The target is the transcriptional activator HlyU from Alphaproteobacteria, or possibly one domain of it.

Target sequence: MSFLKRLFGGGEAKTAEPSVDAQEEFEGHLIKATLMKSGGEFQIAGTIEKDVAGETKSYAFIRADKFASKDDCTAATLAKGRQIVREQGKHLFD

The site lies mainly on β-strands, which offer both hydrophobic side chains to pack against and backbone groups for hydrogen bonding. The binder is a nanobody, numbered sequentially along its chain rather than by an antibody scheme.

Starting design: QVQLQESGGGLVQAGGSLRLSCTTSGRTSSILIMSWFRQAPGEEREFVGAINSRDGDTYYADSVKGRFTISRDNAKNTFYLQMNSLKTEDTAVYYCAAWAKASRTSSKLIPYWGQGTQVTVSS

Predicted starting complex, target first:
Amino acid sequence: MSFLKRLFGGGEAKTAEPSVDAQEEFEGHLIKATLMKSGGEFQIAGTIEKDVAGETKSYAFIRADKFASKDDCTAATLAKGRQIVREQGKHLFD
Amino acid sequence: QVQLQESGGGLVQAGGSLRLSCTTSGRTSSILIMSWFRQAPGEEREFVGAINSRDGDTYYADSVKGRFTISRDNAKNTFYLQMNSLKTEDTAVYYCAAWAKASRTSSKLIPYWGQGTQVTVSS
């Protein structure tokens, strides 16, 4: 039963906040890079957050792109977050 | 607080098709991304694809692009992986995974995993 709750990325049951590899504010949104690790490589993963009427709204994103460099993947994740904000704008949390 | 149940695995001939299901329960409205992973014996778990719960956009690993499709039925709290043109290298245990908010006011994401379902593609 419980082994399935802990399989991906390290197998730990944690209630603490996930590690944030980097973050930036962009056009009223907080973009966080929370990369996935796979076989010595890094995969684009992050969130975009905004406070709306006293509630923190979150938009999570994952892409299949992998990088050998953590720094390159972090930069790519933040760039993807900025792109999503530019394309969706105020409608991201409609 | 999110529970996942995979089904639909089995034995299929190369070139065939199979549809996997992942039924979710519990705090399903907290799920931001549903994803599929697979693991062959002795290998690391491999990302297959994901669907964003808010906009329904899908993303796939290159190895399955054009052959696999992720979809959802919100009324049934179920996500699907349609696998077409199956190859022997697609043989693996397939897992669904949910990334969900810890609470309504939290920005913390917690991964939840299903138990896995075996897919075996014979030549």

At the start, the binder's CDR1 and CDR2 loops meet the target strand running from Ser58 to Arg63, while CDR3 reaches target Glu17, Met36, Thr47, Glu49 and Thr56. The binder's framework contributes Phe37 and Phe47. Every structure and outcome here is computed, and nothing is measured. Each trial is compared with the reference, the best design so far.

Trial 1 makes I33W in CDR1, and the design ranks far worse. Binder Ile33 rests against target Ala60, Phe61 and Ile62, whereas the tryptophan variant cannot be placed reliably. The large indole probably does not fit this snug hydrophobic patch.

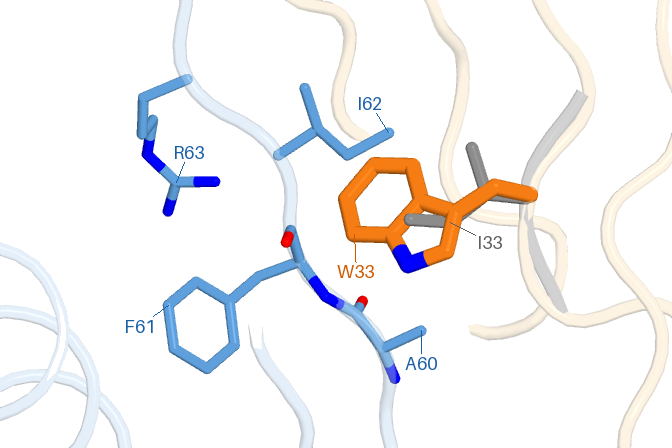
I33W laid onto the reference pose, with the old side chain gray, the new one orange, and target Ala60, Phe61, Ile62 and Arg63 blue. In every panel, a dashed line is a polar contact in that particular model; the discussion ignores those that don't recur across predictions.

Trial 2 tries I33Y, which is predicted to weaken binding greatly. Again no dependable binding mode emerges. Tyrosine is smaller than tryptophan, but its rigid ring seems a poor substitute for a compact aliphatic group.

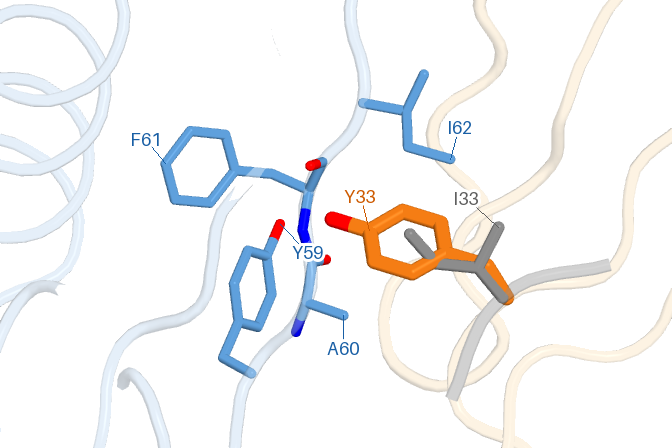
I33Y overlaid on the reference pose, beside target Tyr59 through Ile62.

With N52M+D55H in CDR2, trial 3 ranks worse. Binder Asn52 hydrogen-bonds to the backbone of target Ala60, and binder Asp55 to target Tyr59. In the variant the pose moves, Met52 only grazes that strand, and His55 bonds to the backbone of target His91 and Leu92. The new bonds apparently do not repay the losses, though neither change is tested alone.

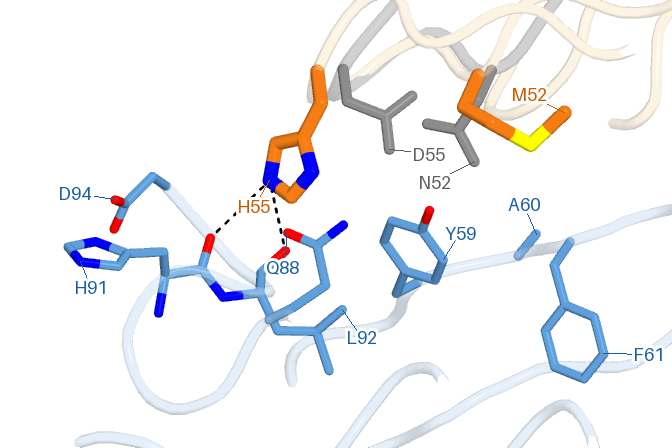
N52M+D55H near target Tyr59, Ala60, His91 and Leu92.

Trial 4 introduces S107F in CDR3, and the modelled interaction gets weaker. Binder Ser107 lies against target Glu49, and with phenylalanine the docking becomes uncertain. A bulky nonpolar ring is plausibly a poor neighbour for a carboxylate.

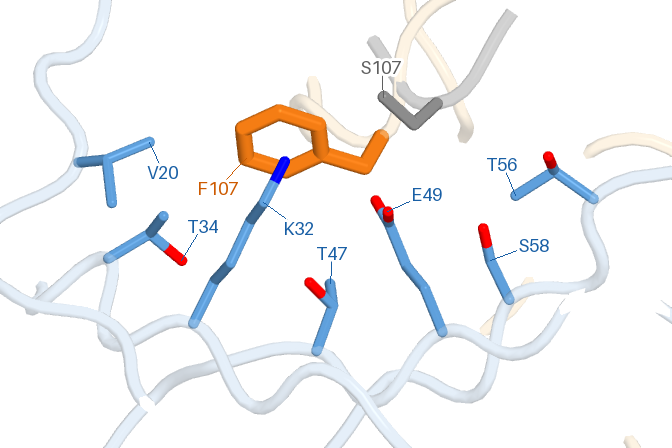
S107F among target Lys32, Thr47, Glu49 and Thr56.

Trial 5 pairs N52L in CDR2 with K108V in CDR3 and is predicted to strengthen binding. Binder Leu52 gives up the hydrogen bond to target Ala60 and only brushes the strand, while Val108 loses the lysine's contact with target Glu17. The nanobody settles differently, however: the backbones of its framework Arg45 and Phe47 now bond to target Gly39 and Ser38, respectively, and its Arg54 meets target Leu92. The gain may come from this repositioning, and it cannot be assigned to either change. Both are carried forward in the new reference.

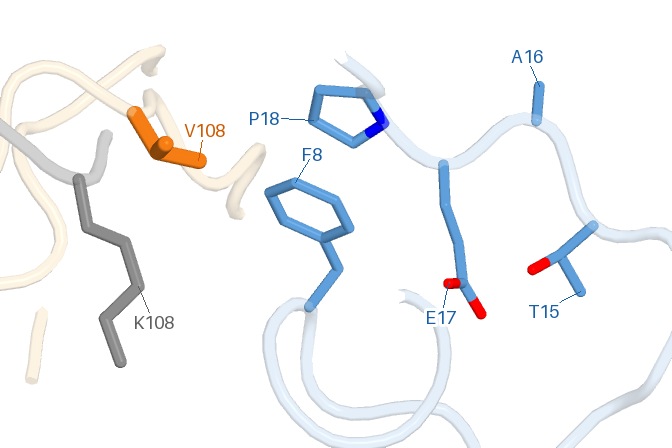
K108V beside target Thr15, Ala16, Glu17 and Pro18.

In trial 6, L32I in CDR1 is predicted to be strongly deleterious. Binder Leu32 touches target Ala60, but its isomer leaves the complex without a trustworthy pose. Isoleucine branches closer to the backbone, which may disturb the loop's shape or its approach to the strand.

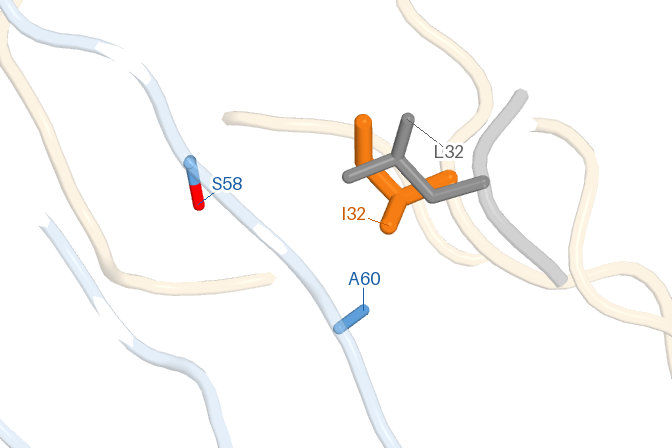
L32I next to target Ser58 and Ala60.

Trial 7, I33P, ranks far worse. Packing against target Ala60, Phe61 and Ile62 gives way to an unresolved binding mode. Proline restricts the backbone and removes its amide hydrogen. Together with the aromatic replacements, this suggests that position 33 needs a particular shape as well as hydrophobicity.

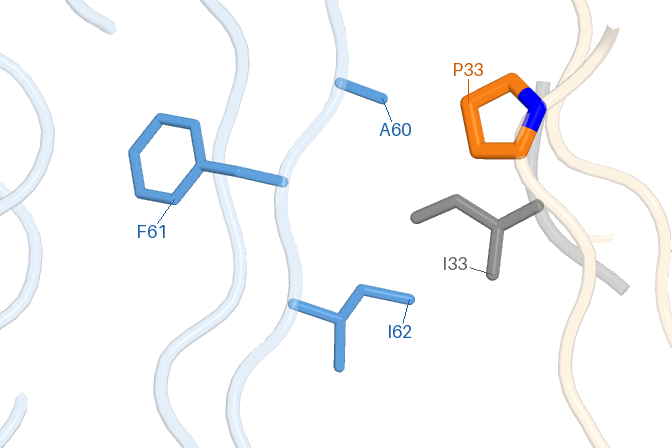
I33P facing target Ala60, Phe61 and Ile62.

Trial 8 combines Y59E+S107E, and the modelled interaction gets much weaker. In the reference, binder Tyr59 in CDR2 lies against target Arg63 and hydrogen-bonds to it, while binder Ser107 bonds to target Lys32 and Glu49. The variant has no reliable placement. Glutamate could in principle pair with arginine, but losing the ring, putting a negative charge beside Glu49, or both may outweigh that.

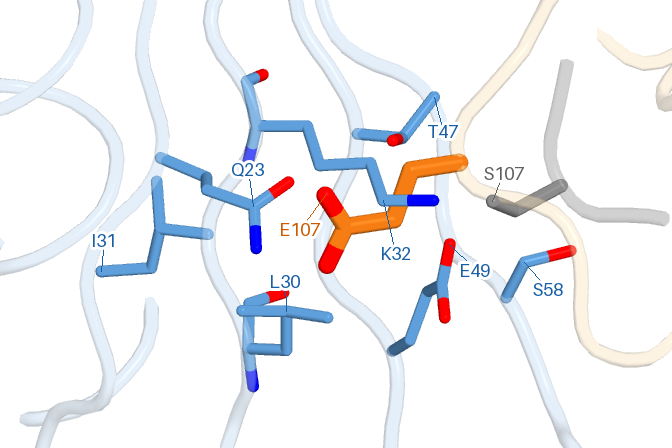
S107E laid onto the reference pose, near target Lys32, Thr47 and Glu49.

Y59W+I110M, in trial 9, is predicted to weaken binding sharply. Binder Ile110 in CDR3 has no stable partner at this stage, and the variant does not dock convincingly. Tryptophan may fail to reproduce the tyrosine's fit with target Arg63, although an effect of methionine on CDR3 cannot be excluded.

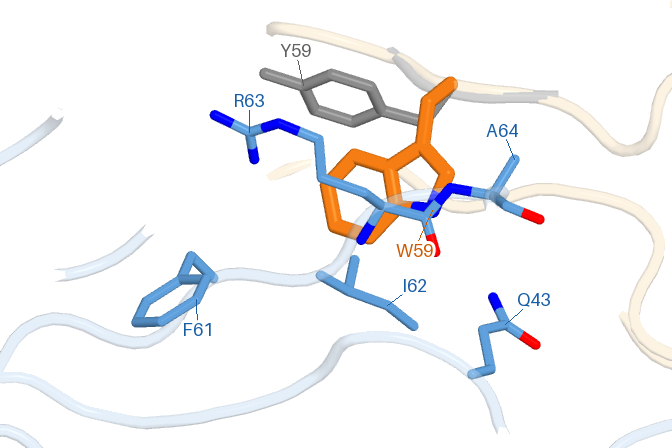
Y59W superposed on the reference pose, by target Gln43, Ile62, Arg63 and Ala64.

Trial 10 makes P111Y in CDR3, and the modelled interaction gets stronger. Binder Pro111 makes no lasting contact, whereas Tyr111 packs against target Met36 and forms a main-chain hydrogen bond with target Ala16. The pose adjusts and its neighbours join in: binder Ile110 meets target Glu17, binder Tyr112 meets target Thr15, and binder Trp113 pairs its backbone with that of target Lys14. Binder Ser107 loses its bond to target Glu49. Removing proline probably frees this segment to pair with the target strand, while the ring adds packing. This design becomes the reference.

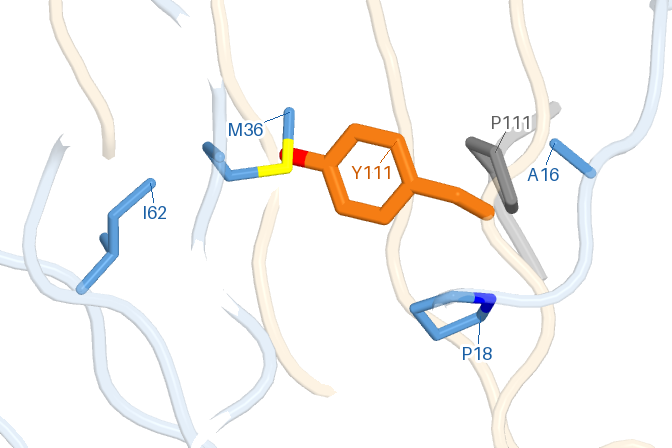
P111Y with target Ala16, Pro18, Met36 and Ile62.

Trial 11 tests L109R in CDR3, which ranks worse. Binder Leu109 sits on target Thr47, but arginine only skims that area. The neighbouring contacts with target Thr15, Ala16 and Glu17 also disappear. Although Glu17 offers an opposite charge, the long polar side chain seems to unsettle the strand pairing.

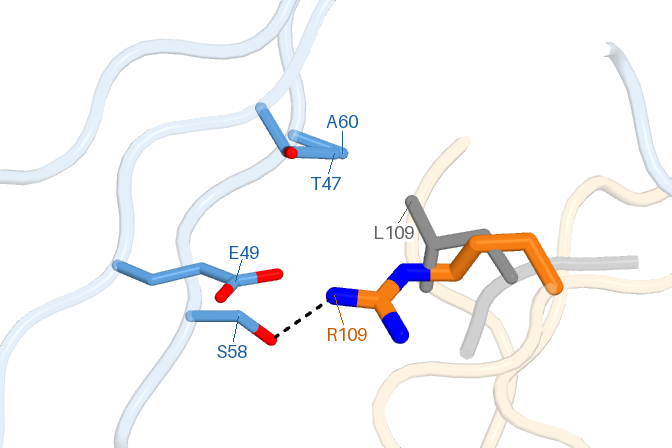
L109R near target Thr47, Glu49, Ser58 and Ala60.

In trial 12, L32Y is predicted to be neutral. The tyrosine keeps the leucine's contacts with target Ser58 and Ala60 and also reaches target Tyr59. There appears to be room for a ring here, so the trouble with isoleucine is more likely branching than size. The reference keeps Leu32.

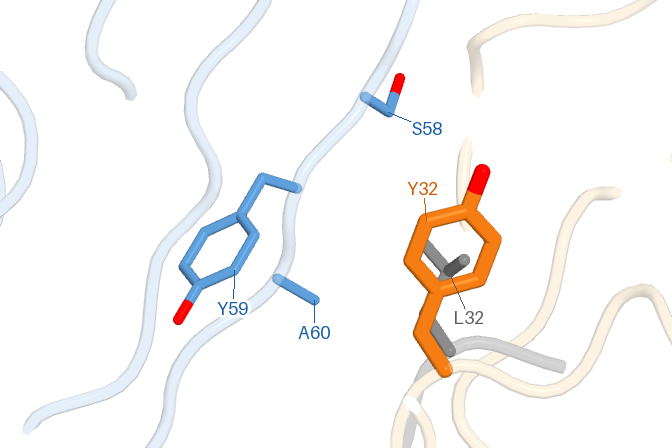
L32Y alongside target Ser58, Tyr59 and Ala60.

Trial 13 makes L52W and is predicted to weaken binding. Where binder Leu52 touches lightly, tryptophan presses on target Tyr59 and Ile62 and bonds to the backbone of target Ala60. Other bonds form too, but binder Ile33 loses target Ile62, and the framework bonds gained in trial 5 are replaced. A closer local fit may come at the expense of the wider interface.

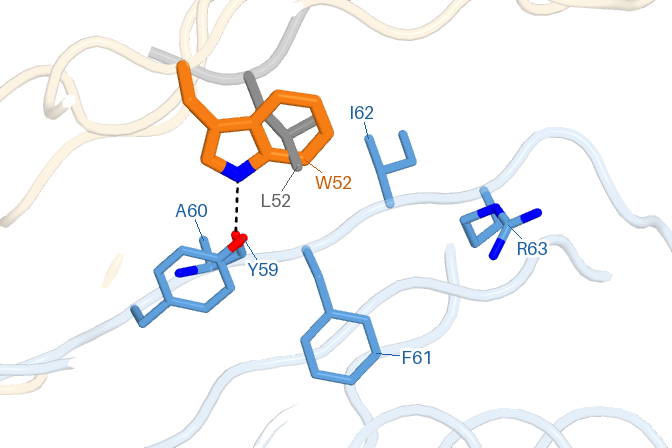
L52W against target Tyr59 through Arg63.

With L109I, trial 14 ranks about the same. Isoleucine meets target Thr47 more lightly than leucine does, while binder Lys101 gains contacts with target Thr56 and Ser58. Unlike arginine, this aliphatic substitute leaves the adjacent strand pairing intact, which may explain the tolerance. The change is not kept.

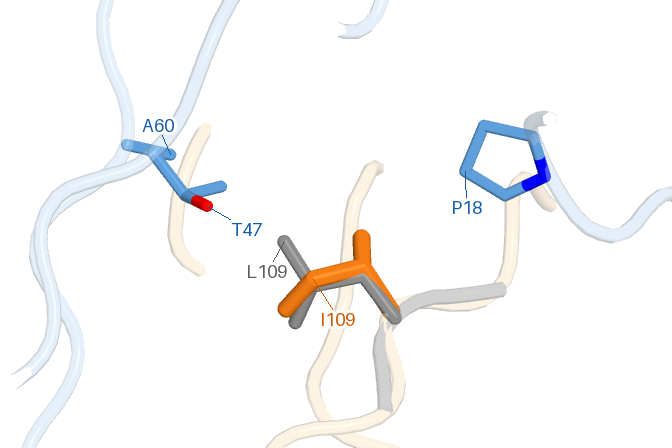
L109I near target Pro18, Thr47 and Ala60.

Trial 15 joins I33Y+Y111A and is predicted to be highly deleterious. Binder Tyr33 trades target Phe61 for Met36, while binder Ala111 holds neither target Met36 nor Ala16. The pose moves, and binder Arg54 and Tyr59 lose their bonds to target His91 and Arg63. I33Y already ranks far worse alone in the starting design, so the cost of the alanine is uncertain.

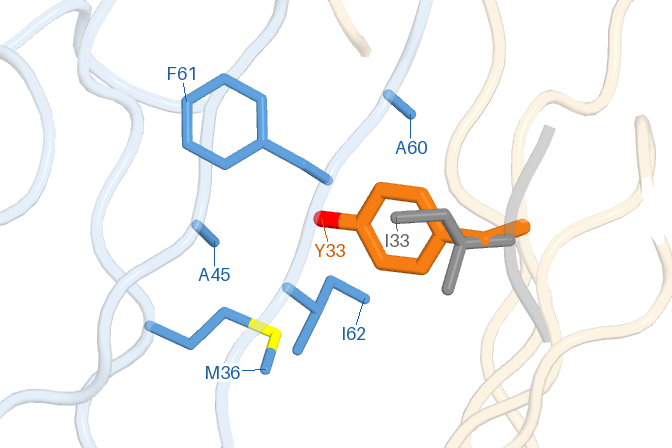
I33Y among target Met36, Ala60, Phe61 and Ile62.

Under L32P+W99R, in trial 16, the modelled interaction gets far weaker. Binder Leu32 normally covers target Ser58 and Ala60, and Trp99 in CDR3 lies across target Thr34, Gly46 and Ala60. No credible complex is found for the variant. Proline may distort CDR1, and arginine may bring an unpaired charge onto a surface suited to a flat ring.

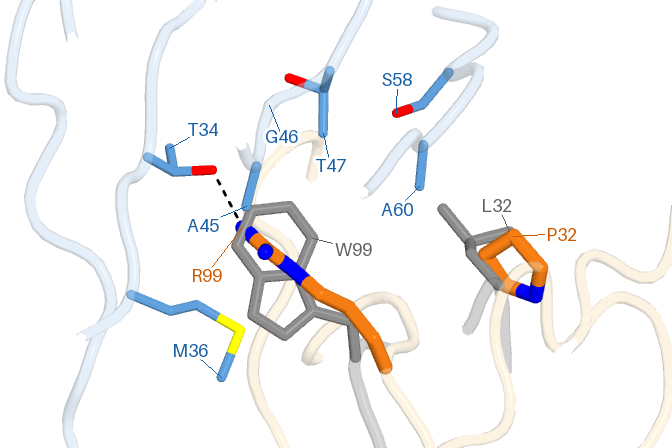
L32P+W99R with target Thr34, Gly46, Ser58 and Ala60.

Trial 17, S53L in CDR2, leaves the modelled interaction essentially unchanged. Neither serine nor leucine engages the target steadily, so the position probably matters little to the interface. Binder Leu52 and Lys101 pick up contacts with target Phe61 and Thr56 without evident benefit, and the reference stays.

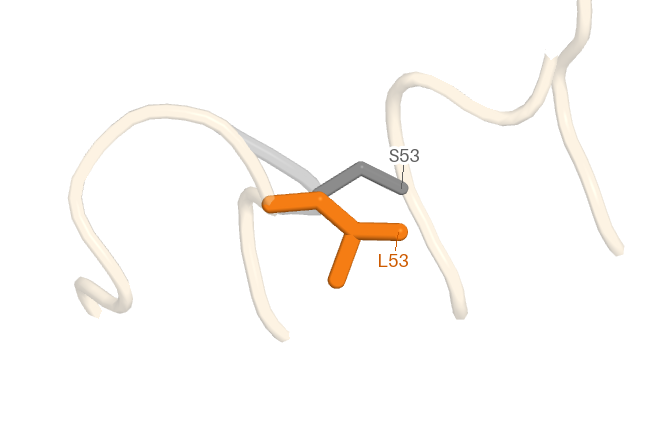
S53L, with no target residue close enough to draw.

Trial 18 combines R54T+W99M and ranks far worse. In CDR2, Thr54 still touches target Tyr59 but loses the arginine's reach to target His91 and Leu92. Binder Met99 only grazes target Ala60, leaving the rest of the tryptophan's patch. Binder Ile110 also loses target Glu17, and binder Trp113 its backbone bond to target Lys14. Both smaller side chains give up contacts, so either could account for the drop.

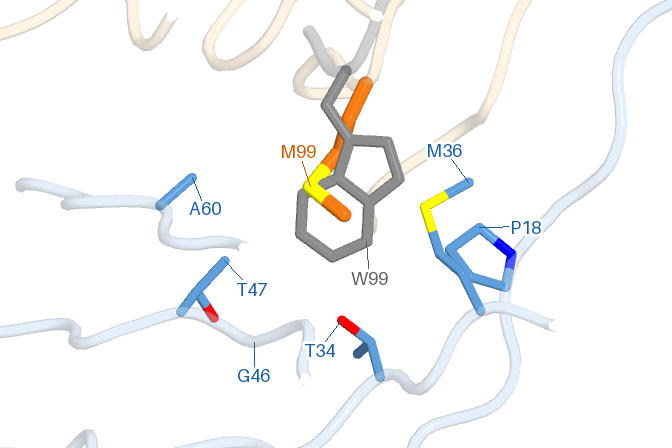
W99M near target Thr34, Met36, Gly46 and Ala60.

The best design overall is that of trial 10, carrying N52L+K108V+P111Y. It ranks far better than the start, and its interface is predicted with confidence.

Final design: QVQLQESGGGLVQAGGSLRLSCTTSGRTSSILIMSWFRQAPGEEREFVGAILSRDGDTYYADSVKGRFTISRDNAKNTFYLQMNSLKTEDTAVYYCAAWAKASRTSSVLIYYWGQGTQVTVSS

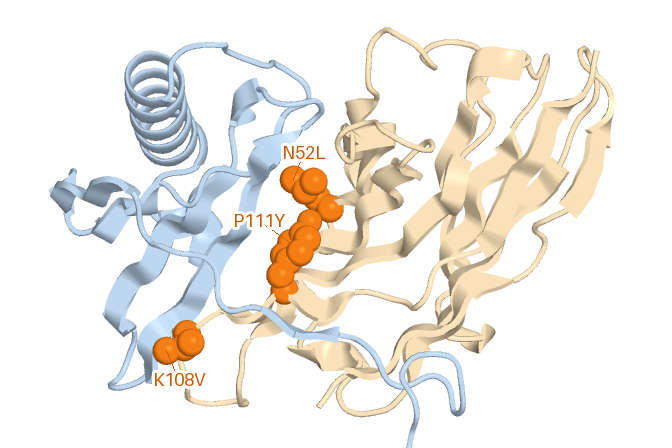
The whole final complex, with the target pale blue, the binder pale orange and the side chains changed by N52L+K108V+P111Y as orange spheres.

The predictions favor a binder that covers the target strand around Ala60 with closely fitted side chains. On the binder, that means isoleucine at 33 and leucine or tyrosine at 32. Paired changes also suggest keeping the broad ring of Trp99, Tyr59 against target Arg63, and the long Arg54 reaching target His91 and Leu92. Backbone hydrogen bonds extend this core: the binder segment around Tyr111 runs along target Lys14 to Glu17, with the tyrosine ring on target Met36, and the framework meets target Ser38 and Gly39 in the pose that comes with Leu52 and Val108. A small polar residue suits binder position 107, and an aliphatic one suits 109.

The predictions disfavor aromatics or proline at binder position 33, branching near the backbone at 32, tryptophan at 52, phenylalanine at 107, arginine at 109 and proline at 111. Extra contacts at a changed residue are not enough in these models, so judge each change by what happens across the whole interface.